# Swapping residues in a nanobody against a halobacterial monooxygenase

The target, a putative quinol monooxygenase from Halobacteria: MATGTQHQIAMIVIHSTITFDPDRAEEARELVRELAAASQREPGAIRYRAMTDLDDEHTVRFFEQYEDEAAWRAHAESDHYRAFVDRLPDLVDEPMETINFVDVEAPHVHEFTAEEAANEA

The starting nanobody, numbered sequentially along the chain: QVQLQESGGGLVQPGGSLRLSCAASGRDFSGYFMSWFRQAPGKEREFVATAGWSPRNTFYADSVQGRFTVSRDNAKNTVYLQMNSLKPEDTAVYYCAIGPPLYIGLDPLYWGQGTQVTVSS

Folding the sequences together gives this model.
């Protein structure tokens, strides 16, 4: 019999995509900037990045990392997330996409310069 | 404090109908998705239906498509599930849930306590 130990969901990684209505894209980008800035200040948010798609200026991609489920819940219940969600019906006509990775172990993160990368080759 | 209160469950004959209600309190959820899940004895909880902020955000499990209709009344902060042509396999505890639109696929933020629906001759 498997153990009765319950897993606390570890790191959560989310990749979301929103294509905003072209007529509302400038307003949407300002709201996304506000959302991202506030989200980056959350204690349990390891990373929160909002990026414009290079091939479509109206598409924003979100890369989010939360240290655990409680951190993700704090984000989803935050005032800044609620403010953004309140506006979504006015800004988005197309389906949104979310790719979720749950129970992710801590990532291996390496920083190095372009010079360092070139010398490794 | 957010609370979800389901009502409308009961015993019904095959082919019959029931209407479930779930009233949310604590704050406005008009920009969120309100969903129904169910859990039969010995089975995992499964998705039934979701009502988002527009008809384009309405989704059903294949097993209930055409027989169940989800709707909501934002002024009452309430989601409904009209269940027609009920079958014995619809027997389950039905749960109301609320979740953010960008994180569909992760656990809902809030769950109700459930209401029993029993379909038997």
């Amino acid at each position: 019999m498997a153990t009765g130990t319950q897993h606390q969901i570890a790191m959560i990684v989310i990749h979301s995509t929103i294509t905003f209505d072209p007529d509302r894209a400038e307003e949407a980008r300002e709201l996304v900037r506000e959302l991202a800035a506030a989200s980056q200040r959350e204690p349990g948010a390891i990373r929160y990045r909002a990026m414009t798609d290079l091939d479509d200026e109206h598409t924003v991609r979100f890369f989010e990392q939360y240290e655990d489920e409680a951190a993700w819940r704090a984000h989803a219940e935050s005032d800044h997330y609620r403010a953004f969600v309140d506006r979504l019906p006015d800004l988005v006509d197309e389906p949104m996409e979310t790719i979720n990775f749950v129970d992710v172990e801590a990532p291996h993160v390496h920083e190095f310069t372009a010079e360092e990368a070139a010398n490794e080759a | 404090q957010v609370q979800l209160q389901e009502s409308g469950g009961g015993l019904v004959q095959p082919g019959g109908s029931l209407r479930l209600s779930c009233a949310a309190s604590g704050r406005d959820f008009s920009g969120y998705f309100m969903s129904w899940f169910r859990q039969a004895p010995g089975k995992e909880r499964e998705f039934v239906a979701t009502a988002g902020w527009s008809p384009r955000n309405t989704f059903y499990a294949d097993s209930v498509q055409g027989r169940f209709t989800v709707s909501r009344d934002n002024a009452k902060n309430t989601v409904y599930l009209q269940m027609n042509s009920l079958k014995p396999e619809d027997t389950a505890v039905y749960y109301c849930a609320i979740g953010p639109p960008l994180y569909i696929g992760l656990d809902p933020l809030y769950w109700g306590q459930g209401t029993q629906v029993t379909v038997s001759s």

All structures and binding changes here were computed, and none was confirmed by measurement.

## Step 1: Tyr32Ile

Tyr32, in the nanobody's CDR1, rested against Val85 on a target helix. Swapping it for isoleucine was predicted to diminish binding sharply. No reliable pose emerged, so the cause was uncertain, though a short, branched side chain may be a poor substitute for a flat ring here.

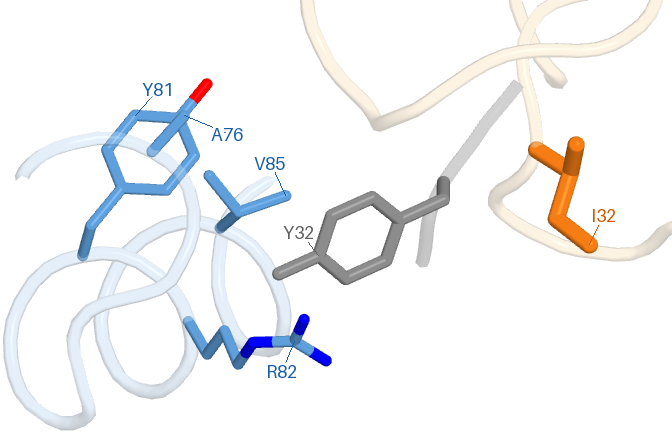
Tyr32Ile near Tyr81, Arg82 and Val85, with the old side chain gray, the new one orange and target residues blue. Here and below, any dashes link polar atoms that lie close in one sampled model; the text follows the consensus of the predictions, so the two can differ.

## Step 2: Tyr103Arg and Leu106Met

In CDR3, Tyr103 sat among the target's Ile14, Trp72 and Tyr81 and hydrogen-bonded to Glu64 and His75. Leu106 touched the target's Ile14, Trp72 and Asn100. The double swap ranked far lower, and the complex could not be modelled with confidence. Burying arginine's charge among greasy side chains may have been costly, but methionine could share the blame.

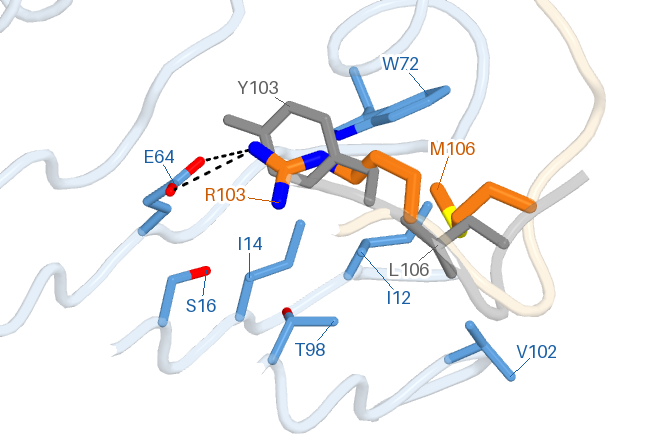
Tyr103Arg and Leu106Met beside the target's Ile14, Glu64 and Trp72.

## Step 3: Tyr103Leu

This step changed only Tyr103, with its ring packing and hydrogen bonds to the target's Glu64 and His75. The ranking hardly moved, and the starting design remained the baseline. Leucine merely grazed the target's Trp72 and Thr98, so the contacts did not explain why losing tyrosine cost so little.

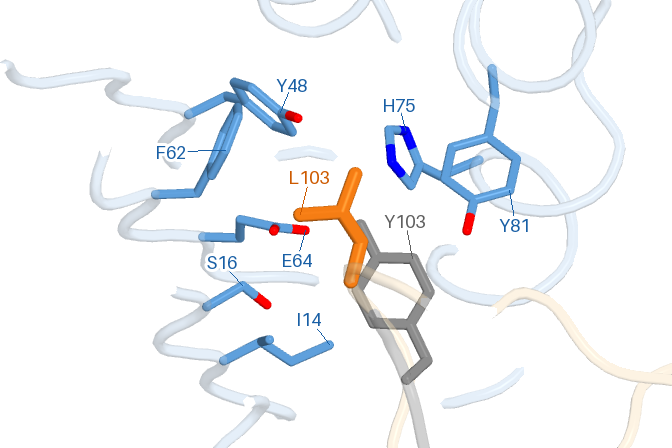
Tyr103Leu near the target's Glu64, His75 and Tyr81, with the old binder laid onto the new pose.

## Step 4: Ser30Arg

Ser30 in CDR1 had no lasting contact with the target. Arginine there was predicted to boost binding and became part of the baseline. It formed a salt bridge with the target's Asp90, lay against Pro89 and hydrogen-bonded to the backbone of Asp86. A long, positive side chain probably suited this acidic stretch of helix, which serine was too short to reach.

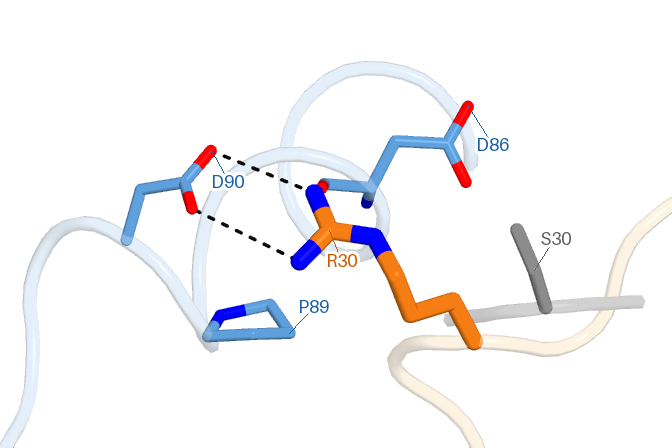
Ser30Arg beside the target's Asp86, Pro89 and Asp90.

## Step 5: Leu109Met

Leu109 in CDR3 leaned on the target's helical Trp72, Arg73 and Ala76, with a backbone hydrogen bond to Arg73. The methionine variant ranked lower and was set aside. Its side chain lay against the target's Ala76 and Glu77, while the Trp72 and Arg73 contacts disappeared. Leucine's shape may have held the loop closer to that part of the helix.

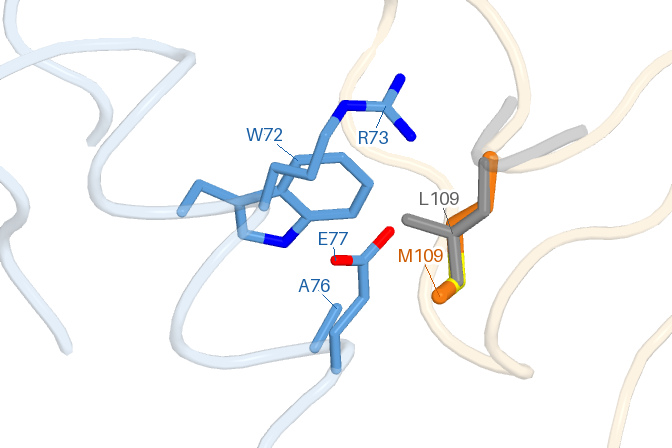
Leu109Met along the target's Trp72, Arg73, Ala76 and Glu77.

## Step 6: Arg56Phe and Asn57Thr

Both CDR2 residues faced a target loop, where Arg56 touched Asp93 and hydrogen-bonded to its backbone, and Asn57 brushed Pro95. Together the swaps left predicted binding about the same, and neither was kept. Phenylalanine spread across the target's Asp93, Glu94 and Pro95, while threonine hardly reached Met96. The added packing may have offset the lost hydrogen bond.

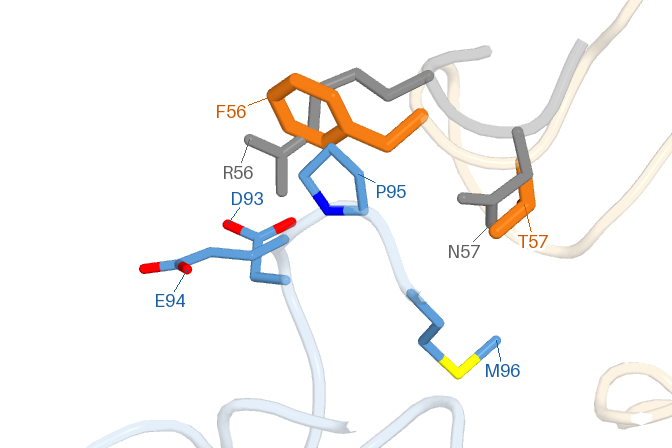
Arg56Phe and Asn57Thr facing target residues Asp93 through Met96.

## Step 7: Pro100Gly

The nanobody's Pro100, in CDR3, nestled against the target's Trp72 and Tyr81. With glycine in its place, the design ranked far below the baseline and yielded no trustworthy pose. Glycine removes both a packing surface and a backbone restraint, which this version of the loop may have needed.

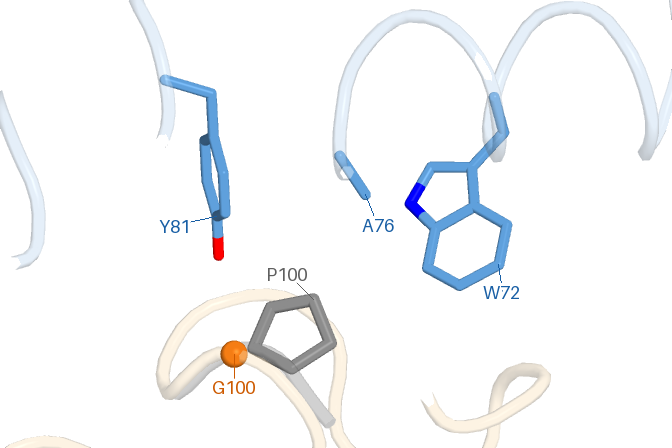
Pro100Gly near the target's Trp72, Ala76 and Tyr81.

## Step 8: Tyr103Leu and Gly105Leu

In the baseline model used for this step, Tyr103 only skimmed the target's Asn100, and Gly105 skimmed Val102. Two leucines were predicted to diminish binding greatly, and no dependable pose was found. Since Tyr103Leu had been neutral earlier, suspicion fell on position 105, where the loop may need glycine's flexibility. That swap was never tested alone, however, and the baseline had changed.

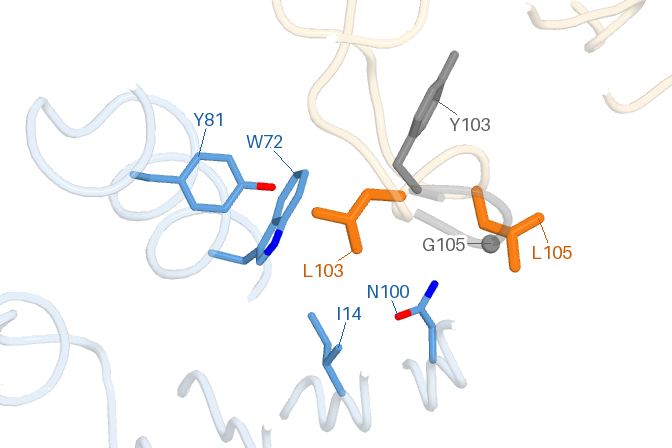
Tyr103Leu and Gly105Leu with the target's Ile14, Trp72, Tyr81 and Asn100.

## Step 9: Pro101Thr

Pro101 in CDR3 touched the target's Val85 and Met96. A steep fall in rank followed its swap to threonine. The new residue made only glancing contact with the target's Tyr81, the nanobody's Leu102 shifted onto the helix, and Arg27, Arg30 and Tyr32 in CDR1 lost contacts. Proline's rigid ring probably helped position the surrounding interface.

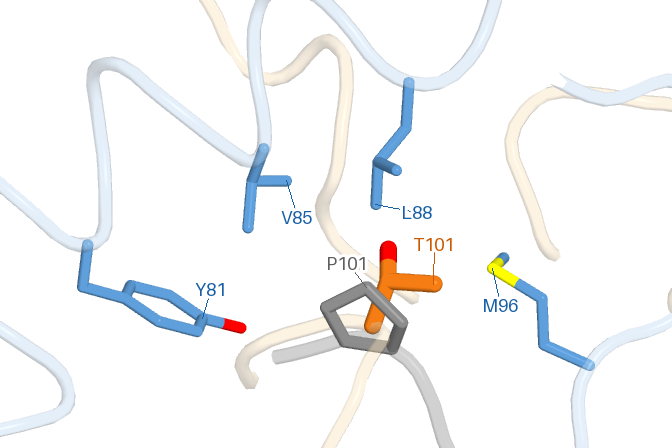
Pro101Thr among the target's Tyr81, Val85, Leu88 and Met96.

## Step 10: Ile104Pro

Ile104 in CDR3 made a backbone hydrogen bond to Asn100 on a target strand. Proline ranked much lower. It lay against the target's Thr98 instead, and the nanobody's Pro101 and Leu106 lost contact with Met96 and Ile12, respectively. Proline has no backbone NH and restricts the chain's angles, so it likely fitted poorly alongside a strand.

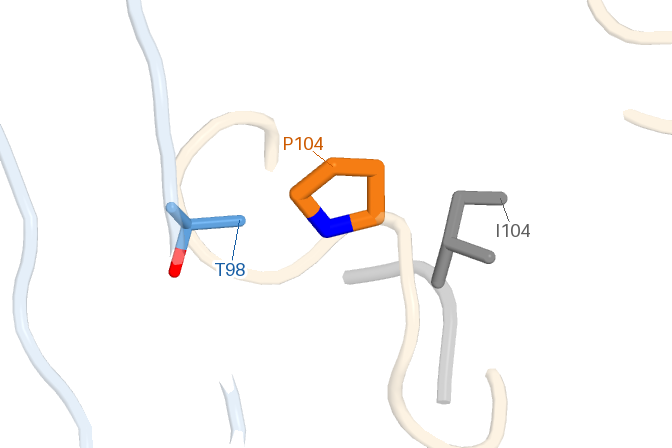
Ile104Pro next to the target's Thr98.

## Step 11: Tyr32Phe and Pro101Ala

Tyr32 and Pro101 both pressed on the target's Val85, and Pro101 also reached Met96. The pair of swaps was predicted to diminish binding severely, leaving no credible pose. Losing the proline would fit the threonine result, though the missing tyrosine hydroxyl could also have mattered.

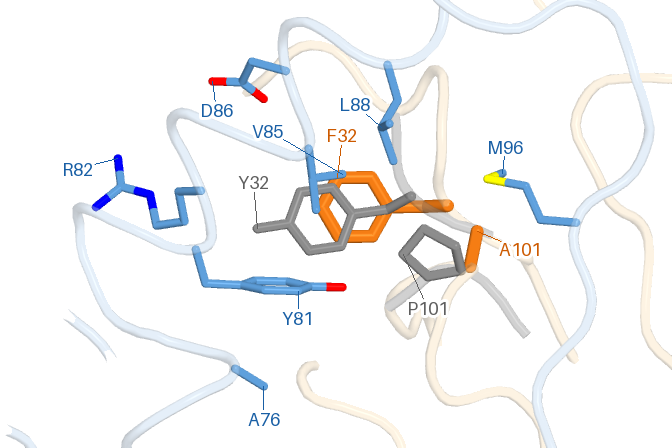
Tyr32Phe and Pro101Ala around the target's Val85, Leu88 and Met96.

## Step 12: Asn57Leu

Asn57 in CDR2 was barely within reach of the target's Pro95. Leucine ranked higher and joined Arg30 in the baseline. It settled against the target's Glu94 and Pro95, and the nanobody's Trp53 gained a hydrogen bond to the backbone of Val92, although some CDR3 contacts were lost. A nonpolar side chain probably suited the proline ring and the carbon stem of the glutamate better than asparagine had.

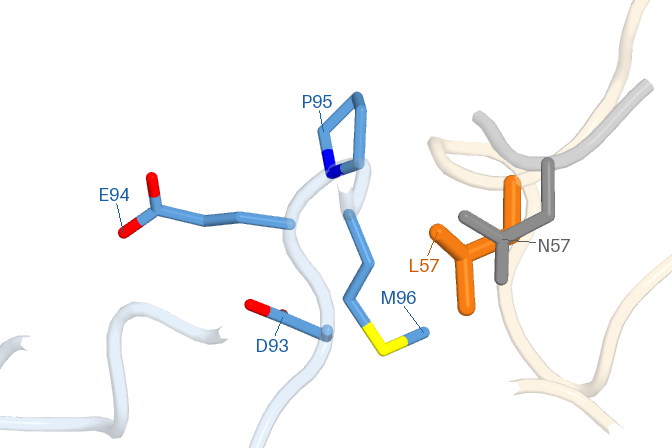
Asn57Leu beside target residues Asp93 through Met96.

## Step 13: Leu109Val

Leu109 now touched the target's Arg73 and Ala76 and retained its backbone bond to Arg73. Valine was predicted to diminish binding. It reached only the target's Glu77, and the nanobody's Tyr110 switched its hydrogen bond from Glu77 to Arg82. As with methionine, the hold on Arg73 vanished, suggesting that shape mattered here as well as greasiness.

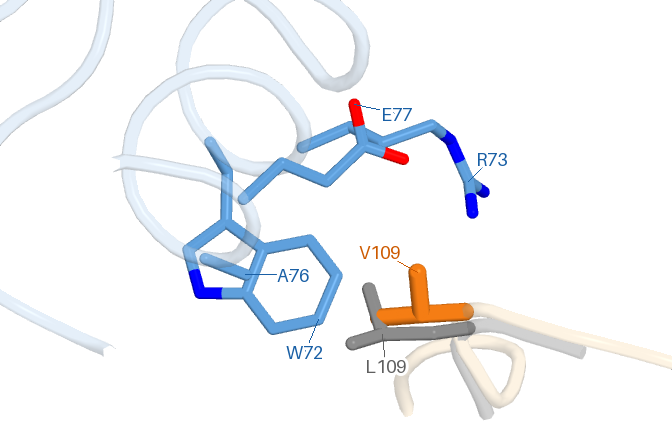
Leu109Val along the target's Trp72, Arg73, Ala76 and Glu77.

## Step 14: Tyr32Trp and Leu106Tyr

Tyr32 lay on the target's Val85, while Leu106 touched Ile14, Trp72 and Asn100. The bulkier pair ranked below the baseline. Tryptophan kept the Val85 contact, and the new tyrosine covered the target's strand residues Ile12, Ile14, Asn100 and Val102 but left Trp72. Losing that link to the helix may have hurt, though the swaps' effects could not be separated.

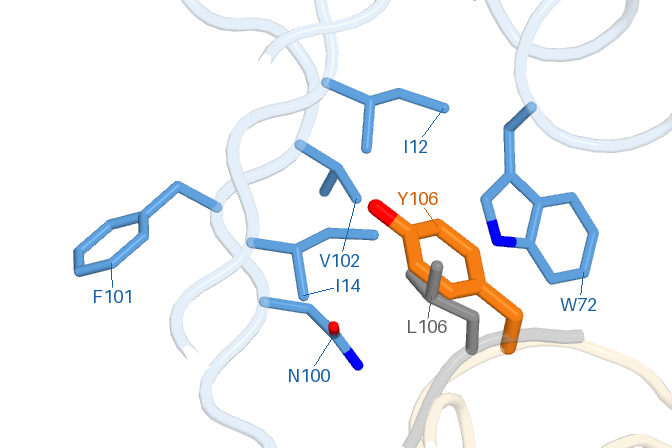
Leu106Tyr among the target's Ile12, Ile14, Trp72, Asn100 and Val102.

## Step 15: Leu57Gly and Leu102Phe

Leu57 covered the target's Glu94 and Pro95. Leu102 in CDR3 tucked against the target's Ile18 and Phe84, with backbone hydrogen bonds to Ser16 and Thr98. Changing both lowered the ranking. Glycine traded the loop packing for a backbone bond to the target's Glu94, and phenylalanine sat on Met96 and Thr98 without leucine's hydrogen bonds. Either loss could have been responsible.

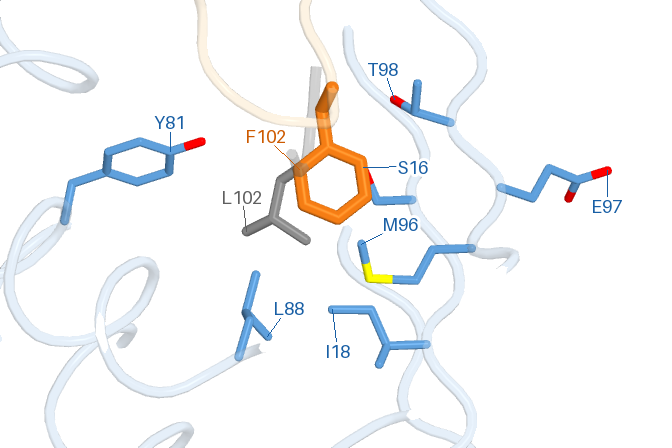
Leu102Phe near the target's Ser16, Ile18, Met96 and Thr98.

## Step 16: Gly31Ser

Gly31 in CDR1 lightly touched the target's Val85 and Pro89. Adding serine's side chain was predicted to diminish binding. Yet serine hydrogen-bonded to the target's Asp86 and the backbone of Val85, and rested on Pro89. The nanobody's Trp53 lost its bond to Val92, but the contacts offered no clear explanation. New hydrogen bonds did not guarantee a higher rank.

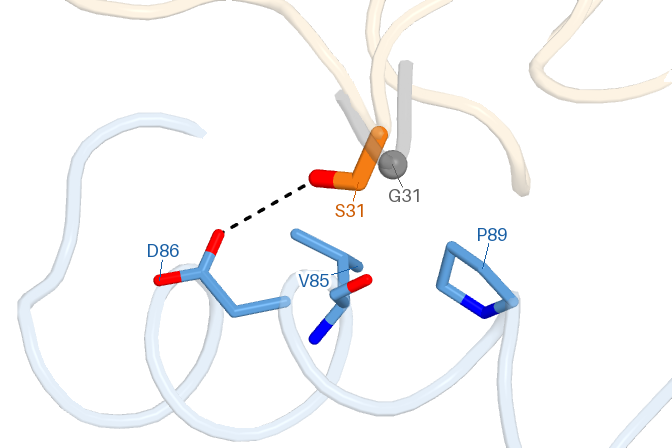
Gly31Ser beside the target's Val85, Asp86 and Pro89.

## Step 17: Pro100Ile

In this baseline, the nanobody's Pro100 touched just the target's Tyr81. Isoleucine ranked about level with it and was not carried forward. The new side chain reached the target's Trp72, Ala76 and Tyr81, while the nanobody's Leu109 gave up Ala76. The swap may simply have redistributed packing along the helix.

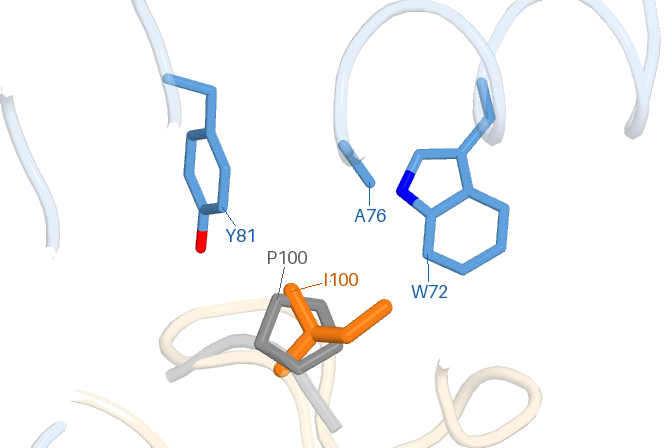
Pro100Ile near the target's Trp72, Ala76 and Tyr81.

## Step 18: Gly99Ser and Pro100Gly

The nanobody's Gly99, in CDR3, had no stable target contact, and Pro100 rested on the target's Tyr81. This combination was predicted to boost binding, and both swaps were kept. Serine stayed clear of the target and glycine only grazed Tyr81, but the nanobody's Leu102 gained contact with Phe62, and Tyr103 with Ala76.

Moving the flexible glycine along by one position may have let the loop settle differently. Pro100Gly alone had ranked far lower, before Leu57 was present, so its effect apparently depended on context, and neither swap could take sole credit.

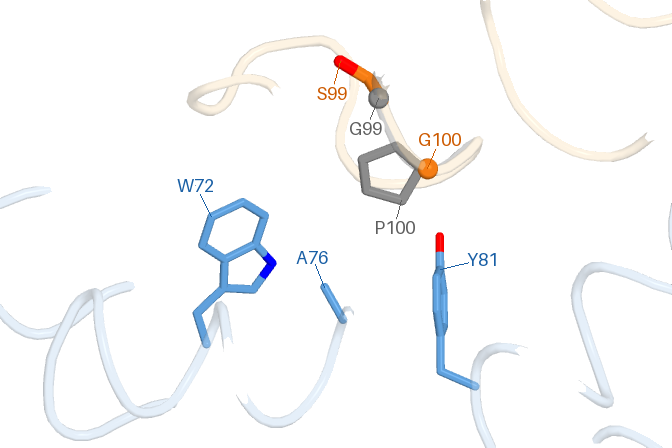
Gly99Ser and Pro100Gly with the target's Trp72, Ala76 and Tyr81.

## The resulting nanobody

The best design carried Ser30Arg, Asn57Leu, Gly99Ser and Pro100Gly. It ranked far higher than the start, with a confidently predicted interface.

Its sequence: QVQLQESGGGLVQPGGSLRLSCAASGRDFRGYFMSWFRQAPGKEREFVATAGWSPRLTFYADSVQGRFTVSRDNAKNTVYLQMNSLKPEDTAVYYCAISGPLYIGLDPLYWGQGTQVTVSS

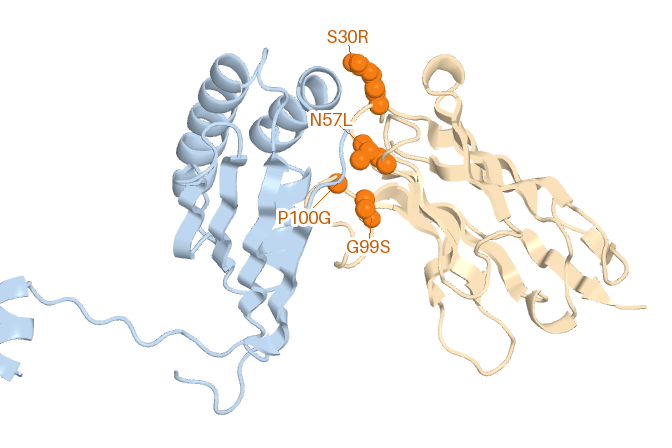
The final complex, with the target pale blue, the binder pale orange and the changed side chains as orange spheres.

## What this target wants from a binder

The predictions favored a largely nonpolar CDR3 spanning the target's helices and strands. The nanobody's Pro101 sat on Val85 and Leu88, Leu102 on Ile18 and Phe62, and Leu106 between Ile14 and Trp72. Leu109 kept a backbone bond to the target's Arg73 that methionine and valine both lost. Tyr103 combined ring packing with hydrogen bonds to the target's Glu64 and His75, although leucine was tolerated there in the starting design.

Around that core, the models favored a long, positive side chain at nanobody position 30, facing the target's Asp90, and leucine at 57, covering the loop around Pro95. The nanobody's Tyr32 and Trp53 added aromatic packing on the target's Val85 and Pro89, respectively. Serine at 99 and glycine at 100 were favored as a pair.

The predictions argued against replacing the nanobody's Tyr32, Pro101 or Leu109, putting proline at 104, or adding serine at 31. Arginine at 103, leucine at 105 and aromatic rings at 102 or 106 also appeared in lower-ranked designs, but only alongside other swaps, so those warnings are less certain.